The target was an amidohydrolase-related domain-containing protein from the Terrabacteria group.

Target sequence: MIFDIHSHIKRDYKNQEKLEEDLLADMKKNNISLRVVSTLEGKSIREQNDYISDFASRHPQELVGCAVINPKEFDSVEETKRALGLPGIRMLEFNSLEHGYYPDSCANINEILEIAEAKSVPVKVFVGLGARAIPQQWAAHTGKYPEIKFVFLHMGCFDYGYGCVDLALNNNNIYVETSNQYEVQILKKAFTKLDKGKIVFGSSYPERITKCSIDVFDMFHLDKDYLEGILSGSFESILAQKQ

Starting minibinder sequence: MTDKERREILVEYIQGWARANPDLSKEYQKYKGKIGLSRSDYAEAFTVEELKKILKDNGVFSSEKIDRI

Modelled complex:
């Protein structure tokens, strides 16, 4: 059983249905039972999140919607409140490289994270490339919001993988997501140092080939229970609602 | 699995490992820099055997693992 915490869908206003069908077919082909989906493409952040809510709510047994927030926008706090009230949305995503801000100096981020913490919403953040996506810039917030589960995407691939793994090791509420990380030495550090509950599988579909994101684990002789933690257990823990 | 799917997988590994492996990156740039192709276009430019040879020559995986692809 494989749960995928990180995938995107592109926007094609003439043939969106085909892209939806392709994403769902990719799940079946790769034995993915549940997939988080978001989009970085659209006419506005609001339109993107409305679309994801609609798509995810049409497939509630297969999809979990993730709202993308651009904290540079003057209405980003209002959009966070609105998006978290939409059907099918259970996660937030930030991409400081895509949207062009520094995580540790963007004023709206604190109020947005206060909302996420109050609602017990986990947060994915793009890290690992360039001056706007240094894992330590996001780690400046993780201590202030200890009840938020922060998922650091791609295990800090390209530039910051070793440091990203150290952040997860030393911070209870930082998790690392595995897609797009192909560096054997970074993966080996993670699998040696981190508990299975700190590592979560993501495909990065469609930017990456889902089969390759899964098959990367075959290069390691992982204990069966450890691998099952990465492929499903961590996802369940991160997205669990307290009862 | 089709030959095209196999080529796409092999290119994904070459591109992924080239980012983290200087020797593979240099070898990859020898082919890519003259073409400038997307993953799909790059996959159409080479055979499965050629792509496997690139991976094997750079020693990233054992020959047995590459041959399973």
């Amino acid at each position: 059983m494989i749960f995928d915490i990180h995938s995107h869908i592109k926007r094609d206003y003439k043939n969106q249905e085909k892209l939806e069908e392709d994403l769902l077919a990719d799940m079946k082909k790769n034995n993915i039972s549940l997939r988080v989906v978001s989009t970085l493409e659209g006419k506005s952040i609001r339109e993107q999140n409305d679309y994801i809510s609609d798509f995810a709510s049409r497939h509630p047994q297969e999809l979990v919607g993730c709202a993308v927030i651009n904290p540079k926008e003057f209405d980003s706090v209002e959009e966070t409140k609105r998006a978290l009230g939409l059907p099918g949305i259970r996660m937030l995503e930030f991409n400081s490289l895509e949207h062009g801000y520094y995580p540790d100096s963007c004023a709206n981020i604190n109020e947005i994270l206060e909302i996420a913490e109050a609602k017990s919403v986990p947060v994915k953040v793009f890290v690992g490339l360039g001056a706007r996506a240094i894992p330590q810039q996001w780690a400046a917030h993780t201590g202030k919001y200890p009840e938020i589960k922060f998922v650091f995407l791609h295990m800090g691939c390209f530039d910051y993988g070793y440091g990203c793994v150290d952040l997860a090791l030393n911070n209870n509420n930082i998790y690392v997501e595995t897609s797009n990380q192909y560096e054997v030495q970074i993966l080996k550090k993670a699998f040696t140092k981190l508990d299975k509950g700190k590592i979560v599988f993501g495909s990065s579909y469609p930017e990456r080939i889902t089969k390759c994101s899964i098959d990367v684990f075959d290069m390691f002789h992982l204990d069966k229970d450890y691998l099952e933690g990465i492929l499903s257990g961590s996802f369940e823990s991160i997205l669990a609602q307290k009862q | 699995m089709t030959d095209k799917e196999r080529r796409e997988i092999l290119v994904e590994y070459i591109q992924g490992w080239a980012r983290a492996n200087p020797d593979l990156s240099k070898e990859y740039q020898k082919y890519k820099g003259k073409i400038g192709l997307s993953r799909s276009d790059y996959a159409e430019a080479f055979t499965v055997e050629e792509l496997k040879k690139i991976l094997k020559d750079n020693g990233v995986f054992s020959s047995e693992k590459i041959d399973r692809i």

Every structure and outcome here reflects how a structure prediction model saw the interface, and none was measured in a laboratory.

## Design 1: E12Q

The replacement E12Q, in the binder's first helix, was predicted to weaken binding. Glu12 had formed a salt bridge with the target's Arg208 and hydrogen bonds to Tyr182 and the backbone of Ile209, while resting against these residues and Cys212. With glutamine, the binder could not be placed with confidence. Glutamine has nearly the same shape but no charge, which suggested that the carboxylate mattered. The starting sequence remained the working design.

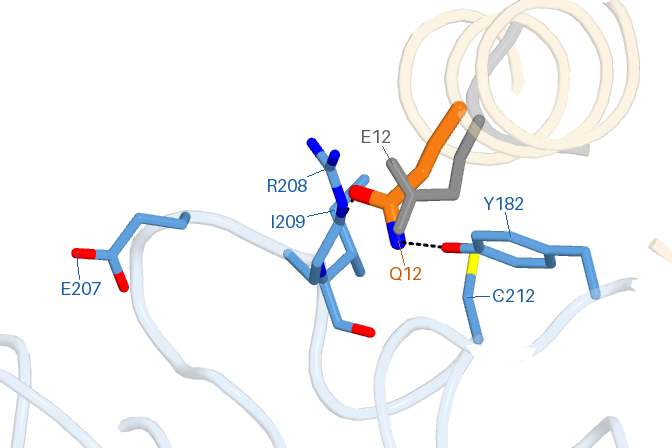
E12Q, with the old side chain in gray, the new one in orange, and the target's Tyr182, Glu207, Arg208, Ile209 and Cys212 in blue. Throughout, dashed lines are the polar contacts of just the one model drawn; a bond that most other predictions lack is treated as absent in the text.

## Design 2: E8R and R19K

Combining E8R in the first helix with R19K in the following loop gave a design that ranked lower. Glu8 had only grazed the target's Ile209, whereas Arg19 had lain against its Phe158 and hydrogen-bonded to the backbone of Asn180. Lysine lacks the flat guanidinium group that suits such contacts, but the variant had no reliable pose, and the charge reversal at position 8 could equally have been responsible.

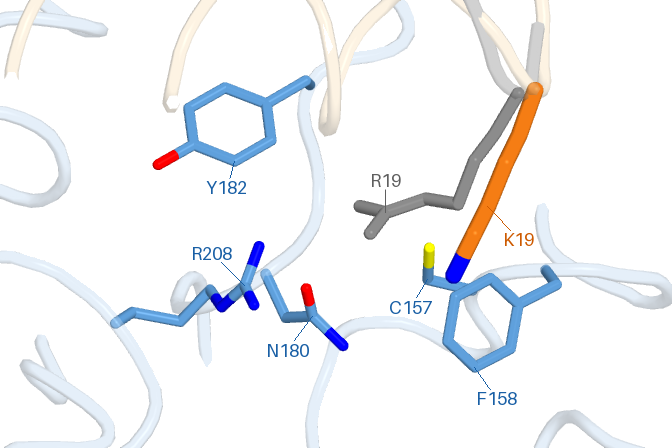
R19K, with the variant laid onto the earlier design's pose, near the target's Phe158, Asn180 and Tyr182.

## Design 3: E12S and G16A

Together, the first-helix replacements E12S and G16A weakened predicted binding. No dependable pose emerged. Serine is neutral and probably too short to reproduce the links from Glu12 to the target's Tyr182, Arg208 and Ile209. Alanine added a methyl group where Gly16 had brushed Tyr182, though its effect could not be separated.

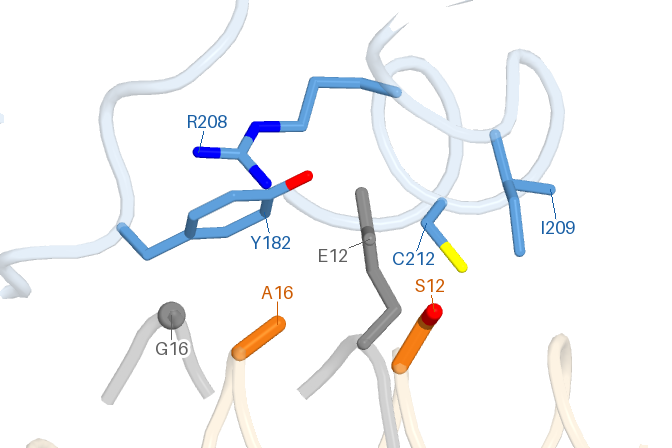
E12S and G16A beside the target's Tyr182, Arg208, Ile209 and Cys212.

## Design 4: E12D and F61W

The design carrying E12D and F61W ranked lower, and its placement was uncertain. Aspartate kept the charge at position 12 on a shorter side chain, so it may have failed to reach the target's Tyr182, Arg208 and Ile209 at once. Alternatively, tryptophan may have been too bulky in the binder loop where Phe61 had met the target's Met219.

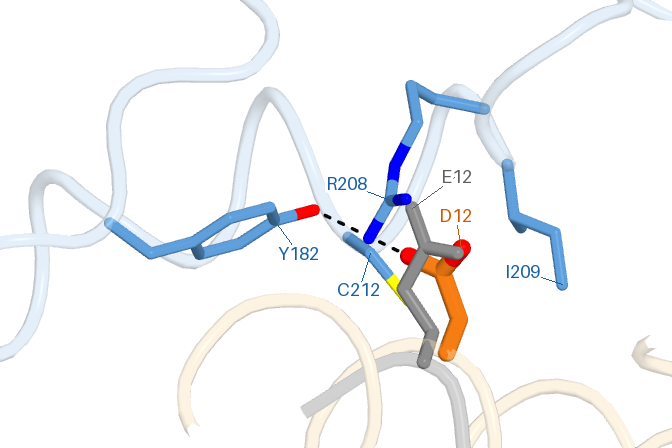
E12D among the target's Tyr182, Arg208, Ile209 and Cys212.

## Design 5: R39L

In the binder's third helix, R39L was predicted to weaken binding. Arg39 had sat close to the like charge of the target's Arg208, but it had also hydrogen-bonded to the backbone of Glu207 and leaned on Ile209. Leucine removed both the charge and the hydrogen-bond donor, and no convincing pose remained. Arginine's contacts apparently outweighed any repulsion.

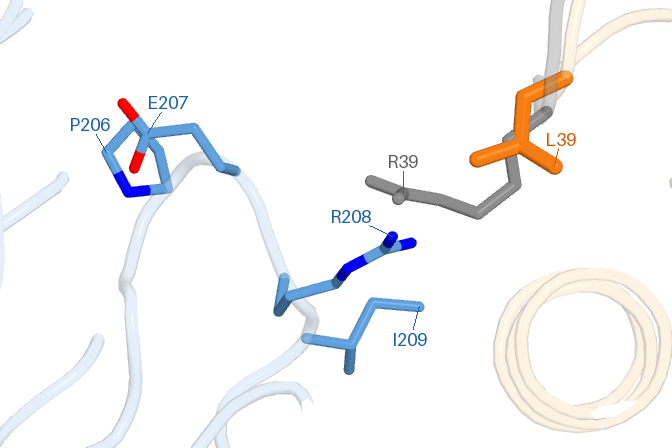
R39L facing the target's Pro206, Glu207, Arg208 and Ile209.

## Design 6: R39V

With R39V, the binder ranked lower than the working design, which was still the starting sequence. Short, branched valine cannot offer the side-chain hydrogen bond that Arg39 had made to the target's Glu207 backbone, and the pose was again unresolved. Hydrophobic character alone seemed insufficient here.

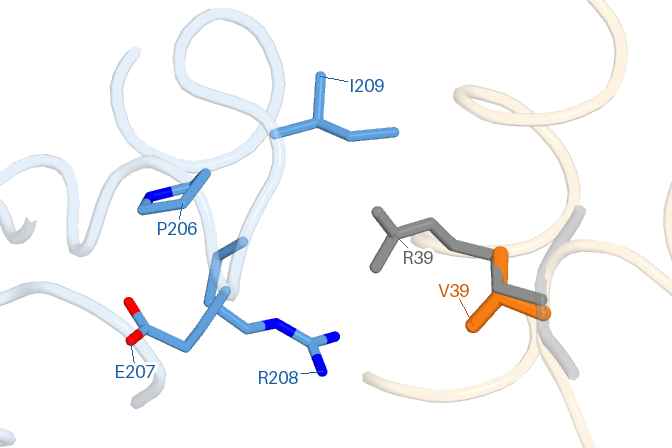
R39V alongside the target's Pro206, Glu207, Arg208 and Ile209.

## Design 7: E5F

The first-helix replacement E5F left predicted binding about the same. Glu5 had formed a salt bridge with the target's Lys29, and Phe5 lay against its Ile209 instead. Either the contacts were of similar value or neither contributed much, as is common for salt bridges exposed to water. The replacement was not kept.

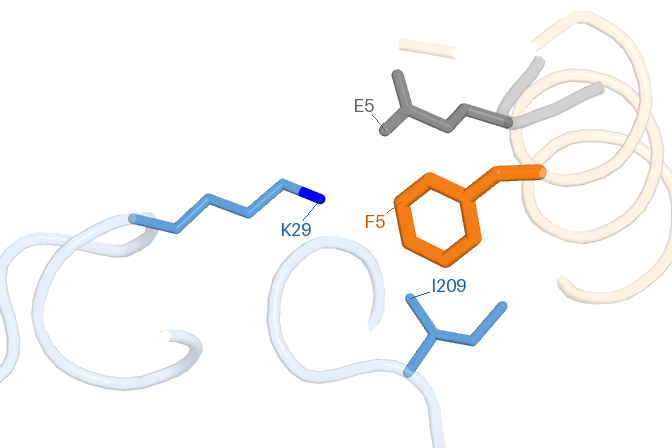
E5F with the target's Lys29 and Ile209.

## Design 8: K65F

In the binder's fifth helix, K65F was predicted to strengthen binding greatly. Lys65 had scarcely reached the target's Asp218 and Met219, whereas Phe65 settled against Asp215, Asp218 and Met219. Although the aspartates might seem to invite lysine, this helical surface apparently gained more from a ring that could cover methionine and the carbon portions of its neighbors. Elsewhere, the binder's Trp17 lost contact with the target's Val184 and Met219. This became the working design.

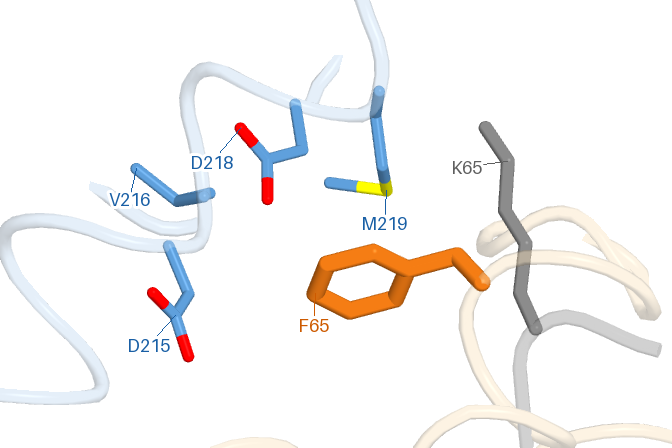
K65F against the target's Asp215, Val216, Asp218 and Met219.

## Design 9: Y13V and F65N

Pairing Y13V with F65N produced a design that ranked far lower. Tyr13, in the first helix, had rested on the target's Tyr182 and Cys212 and hydrogen-bonded to the Cys212 backbone, while Phe65 had covered the patch around Met219. With smaller residues in place of both rings, the binder had no trustworthy pose. Lost packing was a likely cause, but each replacement's share was unknown.

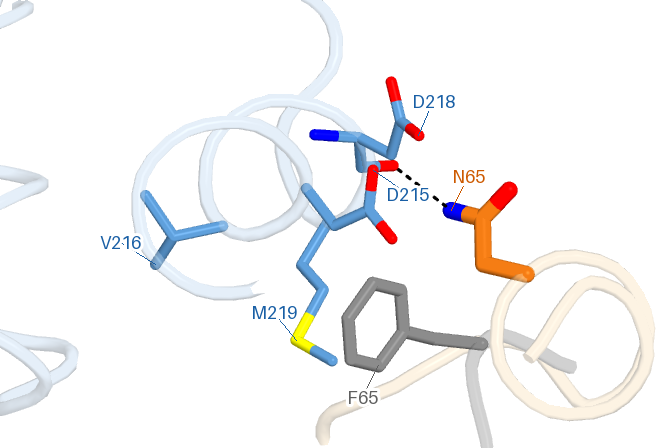
F65N near the target's Asp215, Val216, Asp218 and Met219.

## Design 10: Y13E

On its own, Y13E sharply weakened predicted binding, leaving the binder without a reliable placement. Glutamate probably could not substitute for the ring that had lain against the target's Tyr182 and Cys212, and it would have brought negative charge near the target's Asp215. Tyr13 thus mattered even with Phe65 present, and it was retained.

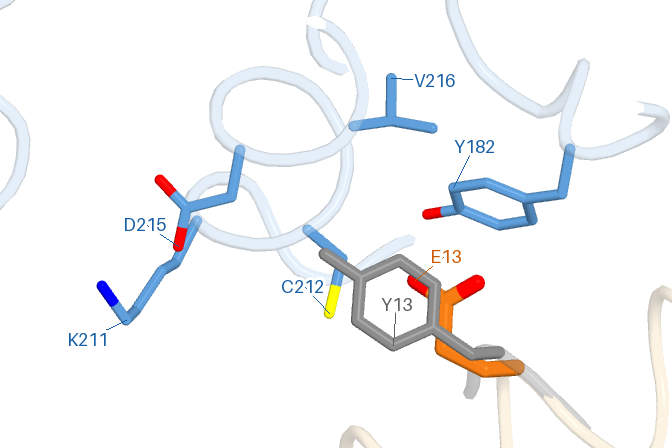
Y13E, with the variant laid onto the earlier design's pose, among the target's Tyr182, Cys212, Asp215 and Val216.

## Design 11: W17N

The loop replacement W17N ranked higher and was carried forward. In the working design, Trp17 had leaned only on the target's Tyr182; Asn17 hydrogen-bonded to that residue's backbone instead. The binder's Tyr13 also gained contact with the target's Val216, and its Arg19 formed a salt bridge with the target's Asp159. A smaller, polar residue may have let the loop and its neighbors sit more comfortably.

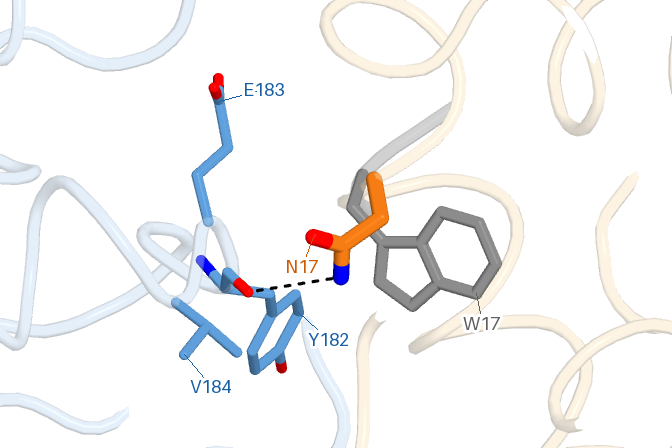
W17N beside the target's Tyr182, Glu183 and Val184.

## Design 12: N17F and L55A

N17F, made together with L55A in the fourth helix, was predicted to weaken binding. Phe17 lost asparagine's hydrogen bond to the target's Tyr182 and found no lasting contact. The binder's Arg19 gave up its salt bridge with Asp159 and approached the like charge of the target's Arg208. Position 55 had no steady target contact before or after, but shortening leucine could have loosened the binder's own fold, so the loss could not be assigned to N17F alone.

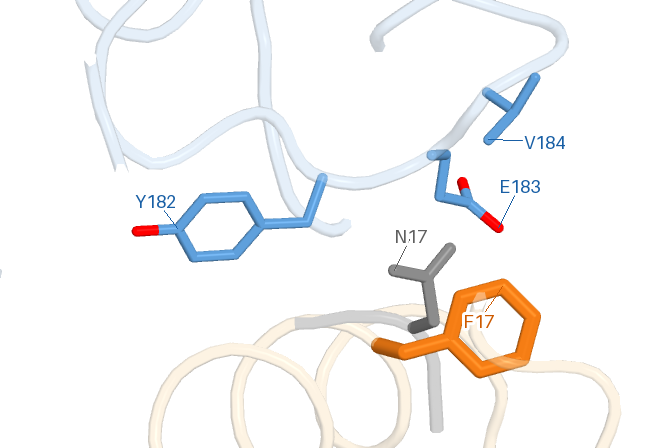
N17F near the target's Tyr182, Glu183 and Val184.

## Design 13: E5A and N17S

The design with E5A and N17S ranked about level with the working design and was not adopted. Ala5 lost the salt bridge to the target's Lys29, and Ser17 skimmed Glu183 instead of bonding to Tyr182. The binder's Tyr13 parted from Val216, and its Arg19 from Phe158 and Asp159, while its Ala18 backbone gained a hydrogen bond to the target's Glu183. That bond may have compensated, or the lost contacts may have been worth little.

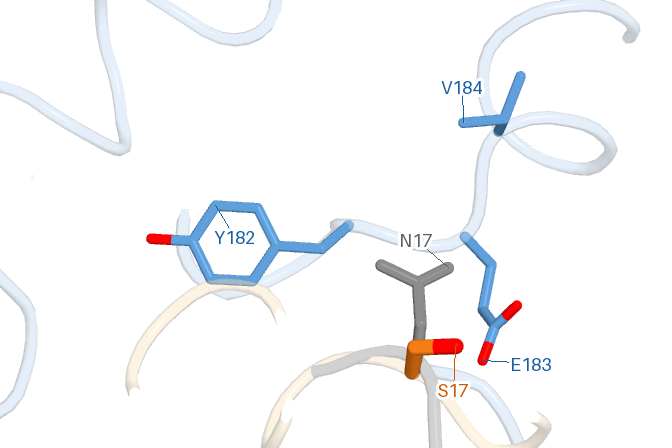
N17S with the target's Tyr182, Glu183 and Val184.

## Design 14: A18S and Y31K

A18S in the loop and Y31K in the second helix were together predicted to strengthen binding. Ala18 had made no persistent target contact, but Ser18 lay against the target's Phe158 and hydrogen-bonded to Glu183 through both backbone and side chain, a pairing well suited to a carboxylate. Meanwhile, the binder's Asn17 lost its bond to Tyr182, and its Arg19 released Phe158 and Asp159. Neither residue at position 31 engaged the target steadily, making serine the likelier contributor, although it was never tested alone. Both replacements entered the working design.

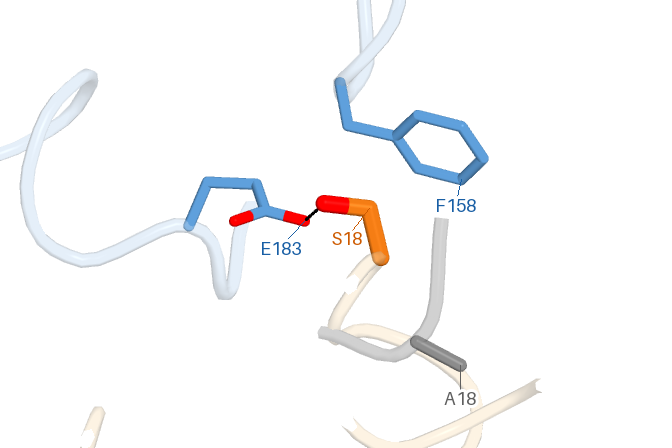
A18S next to the target's Phe158 and Glu183.

## Design 15: E8Y

E8Y made no appreciable difference to predicted binding and was not kept. Like the glutamate before it, Tyr8 only brushed the target's Ile209, while the binder's Arg39 lost its packing against that residue. This first-helix position seemed too peripheral for a ring to find useful surface.

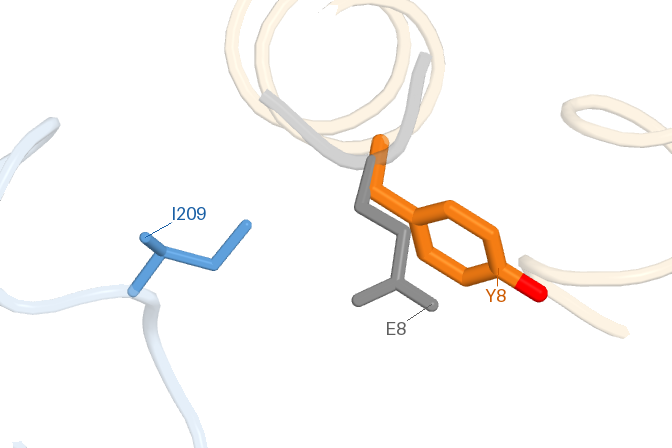
E8Y near the target's Ile209.

## Design 16: E12M

With E12M, the design ranked far lower. Met12 still fitted against the target's Tyr182, Arg208, Ile209 and Cys212, but glutamate's salt bridge and hydrogen bonds were gone. New contacts from the binder's Ile9 to Ile209, and from its Asn17 to the Tyr182 backbone, did not make up the difference. Because the packing survived, this was good evidence that the value of Glu12 lay in its polar interactions.

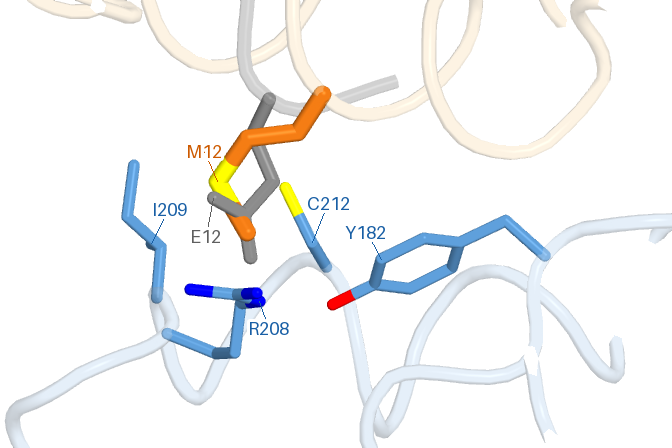
E12M among the target's Tyr182, Arg208, Ile209 and Cys212.

## Design 17: E5T

The ranking after E5T was essentially unchanged, and the working design stayed as it was. Glu5 by now made only glancing contact with the target's Lys29, and Thr5 had no steady partner. As with phenylalanine and alanine, giving up the acid seemed to cost little.

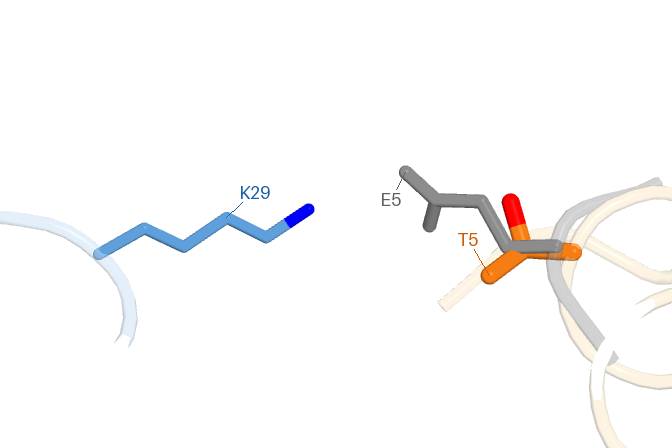
E5T with the target's Lys29.

## Design 18: E5R

At the same position, E5R was predicted to weaken binding greatly. Where Glu5 had grazed the target's Lys29, Arg5 hydrogen-bonded to the Glu207 backbone, close to the positive Arg208, and the pose shifted. The binder's Ile9 lost its hold on the target's Lys211 and Cys212, its Met1 moved from Lys211 to Arg208 and Ile209, and its Asn17 regained the Tyr182 backbone bond. Since neutral residues had been tolerated, charge repulsion and displaced packing were plausible causes. Glu5 was retained.

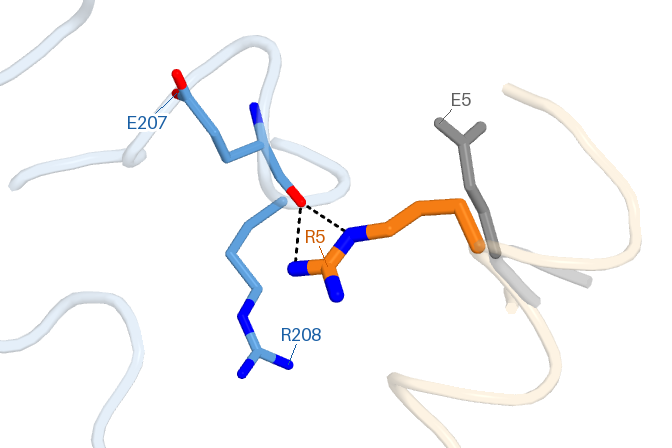
E5R, with the old binder laid onto the new pose, beside the target's Glu207 and Arg208.

## The resulting binder

The best overall was design 14, which carried W17N, A18S, Y31K and K65F. It ranked far higher than the starting sequence, and its interface was predicted with confidence.

Final sequence: MTDKERREILVEYIQGNSRANPDLSKEYQKKKGKIGLSRSDYAEAFTVEELKKILKDNGVFSSEFIDRI

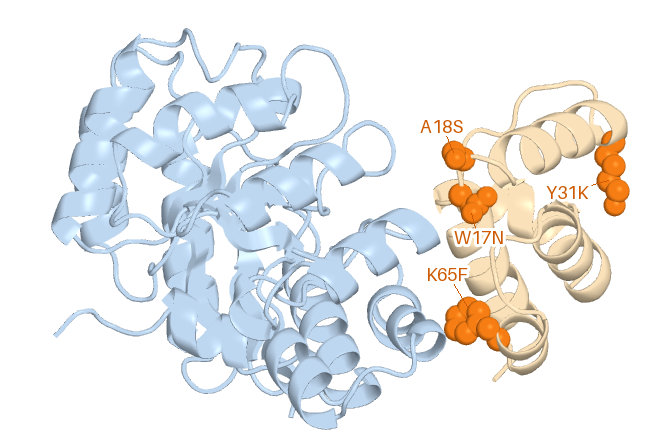
The whole final complex, with the target in pale blue, the binder in pale orange, and the side chains that differ from the start as orange spheres.

## What the predictions favored

At the center of the interface, the predictions favored glutamate at binder position 12, with the charge and reach to engage the target's Arg208, Tyr182 and Ile209 backbone. Beside it they favored tyrosine at 13, against the target's Tyr182 and Cys212, and at 39 an arginine able to bond to the Glu207 backbone. The largest gain came from phenylalanine at 65, over the target's Asp215, Asp218 and Met219. The binder's Val60 and Phe61 extended this nonpolar contact to Val184, and its Met1 and Ile9 rested on the target's Lys211, although none of these was varied alone.

In the loop facing the target's Phe158 and Glu183, the predictions favored small polar residues: asparagine at 17 and, with less certain credit, serine at 18. Positions 5 and 8 accepted the neutral residues tried without benefit. The changes to avoid were any of the tested substitutes for Glu12, an acid in place of Tyr13, aliphatic residues in place of Arg39, and arginine at position 5.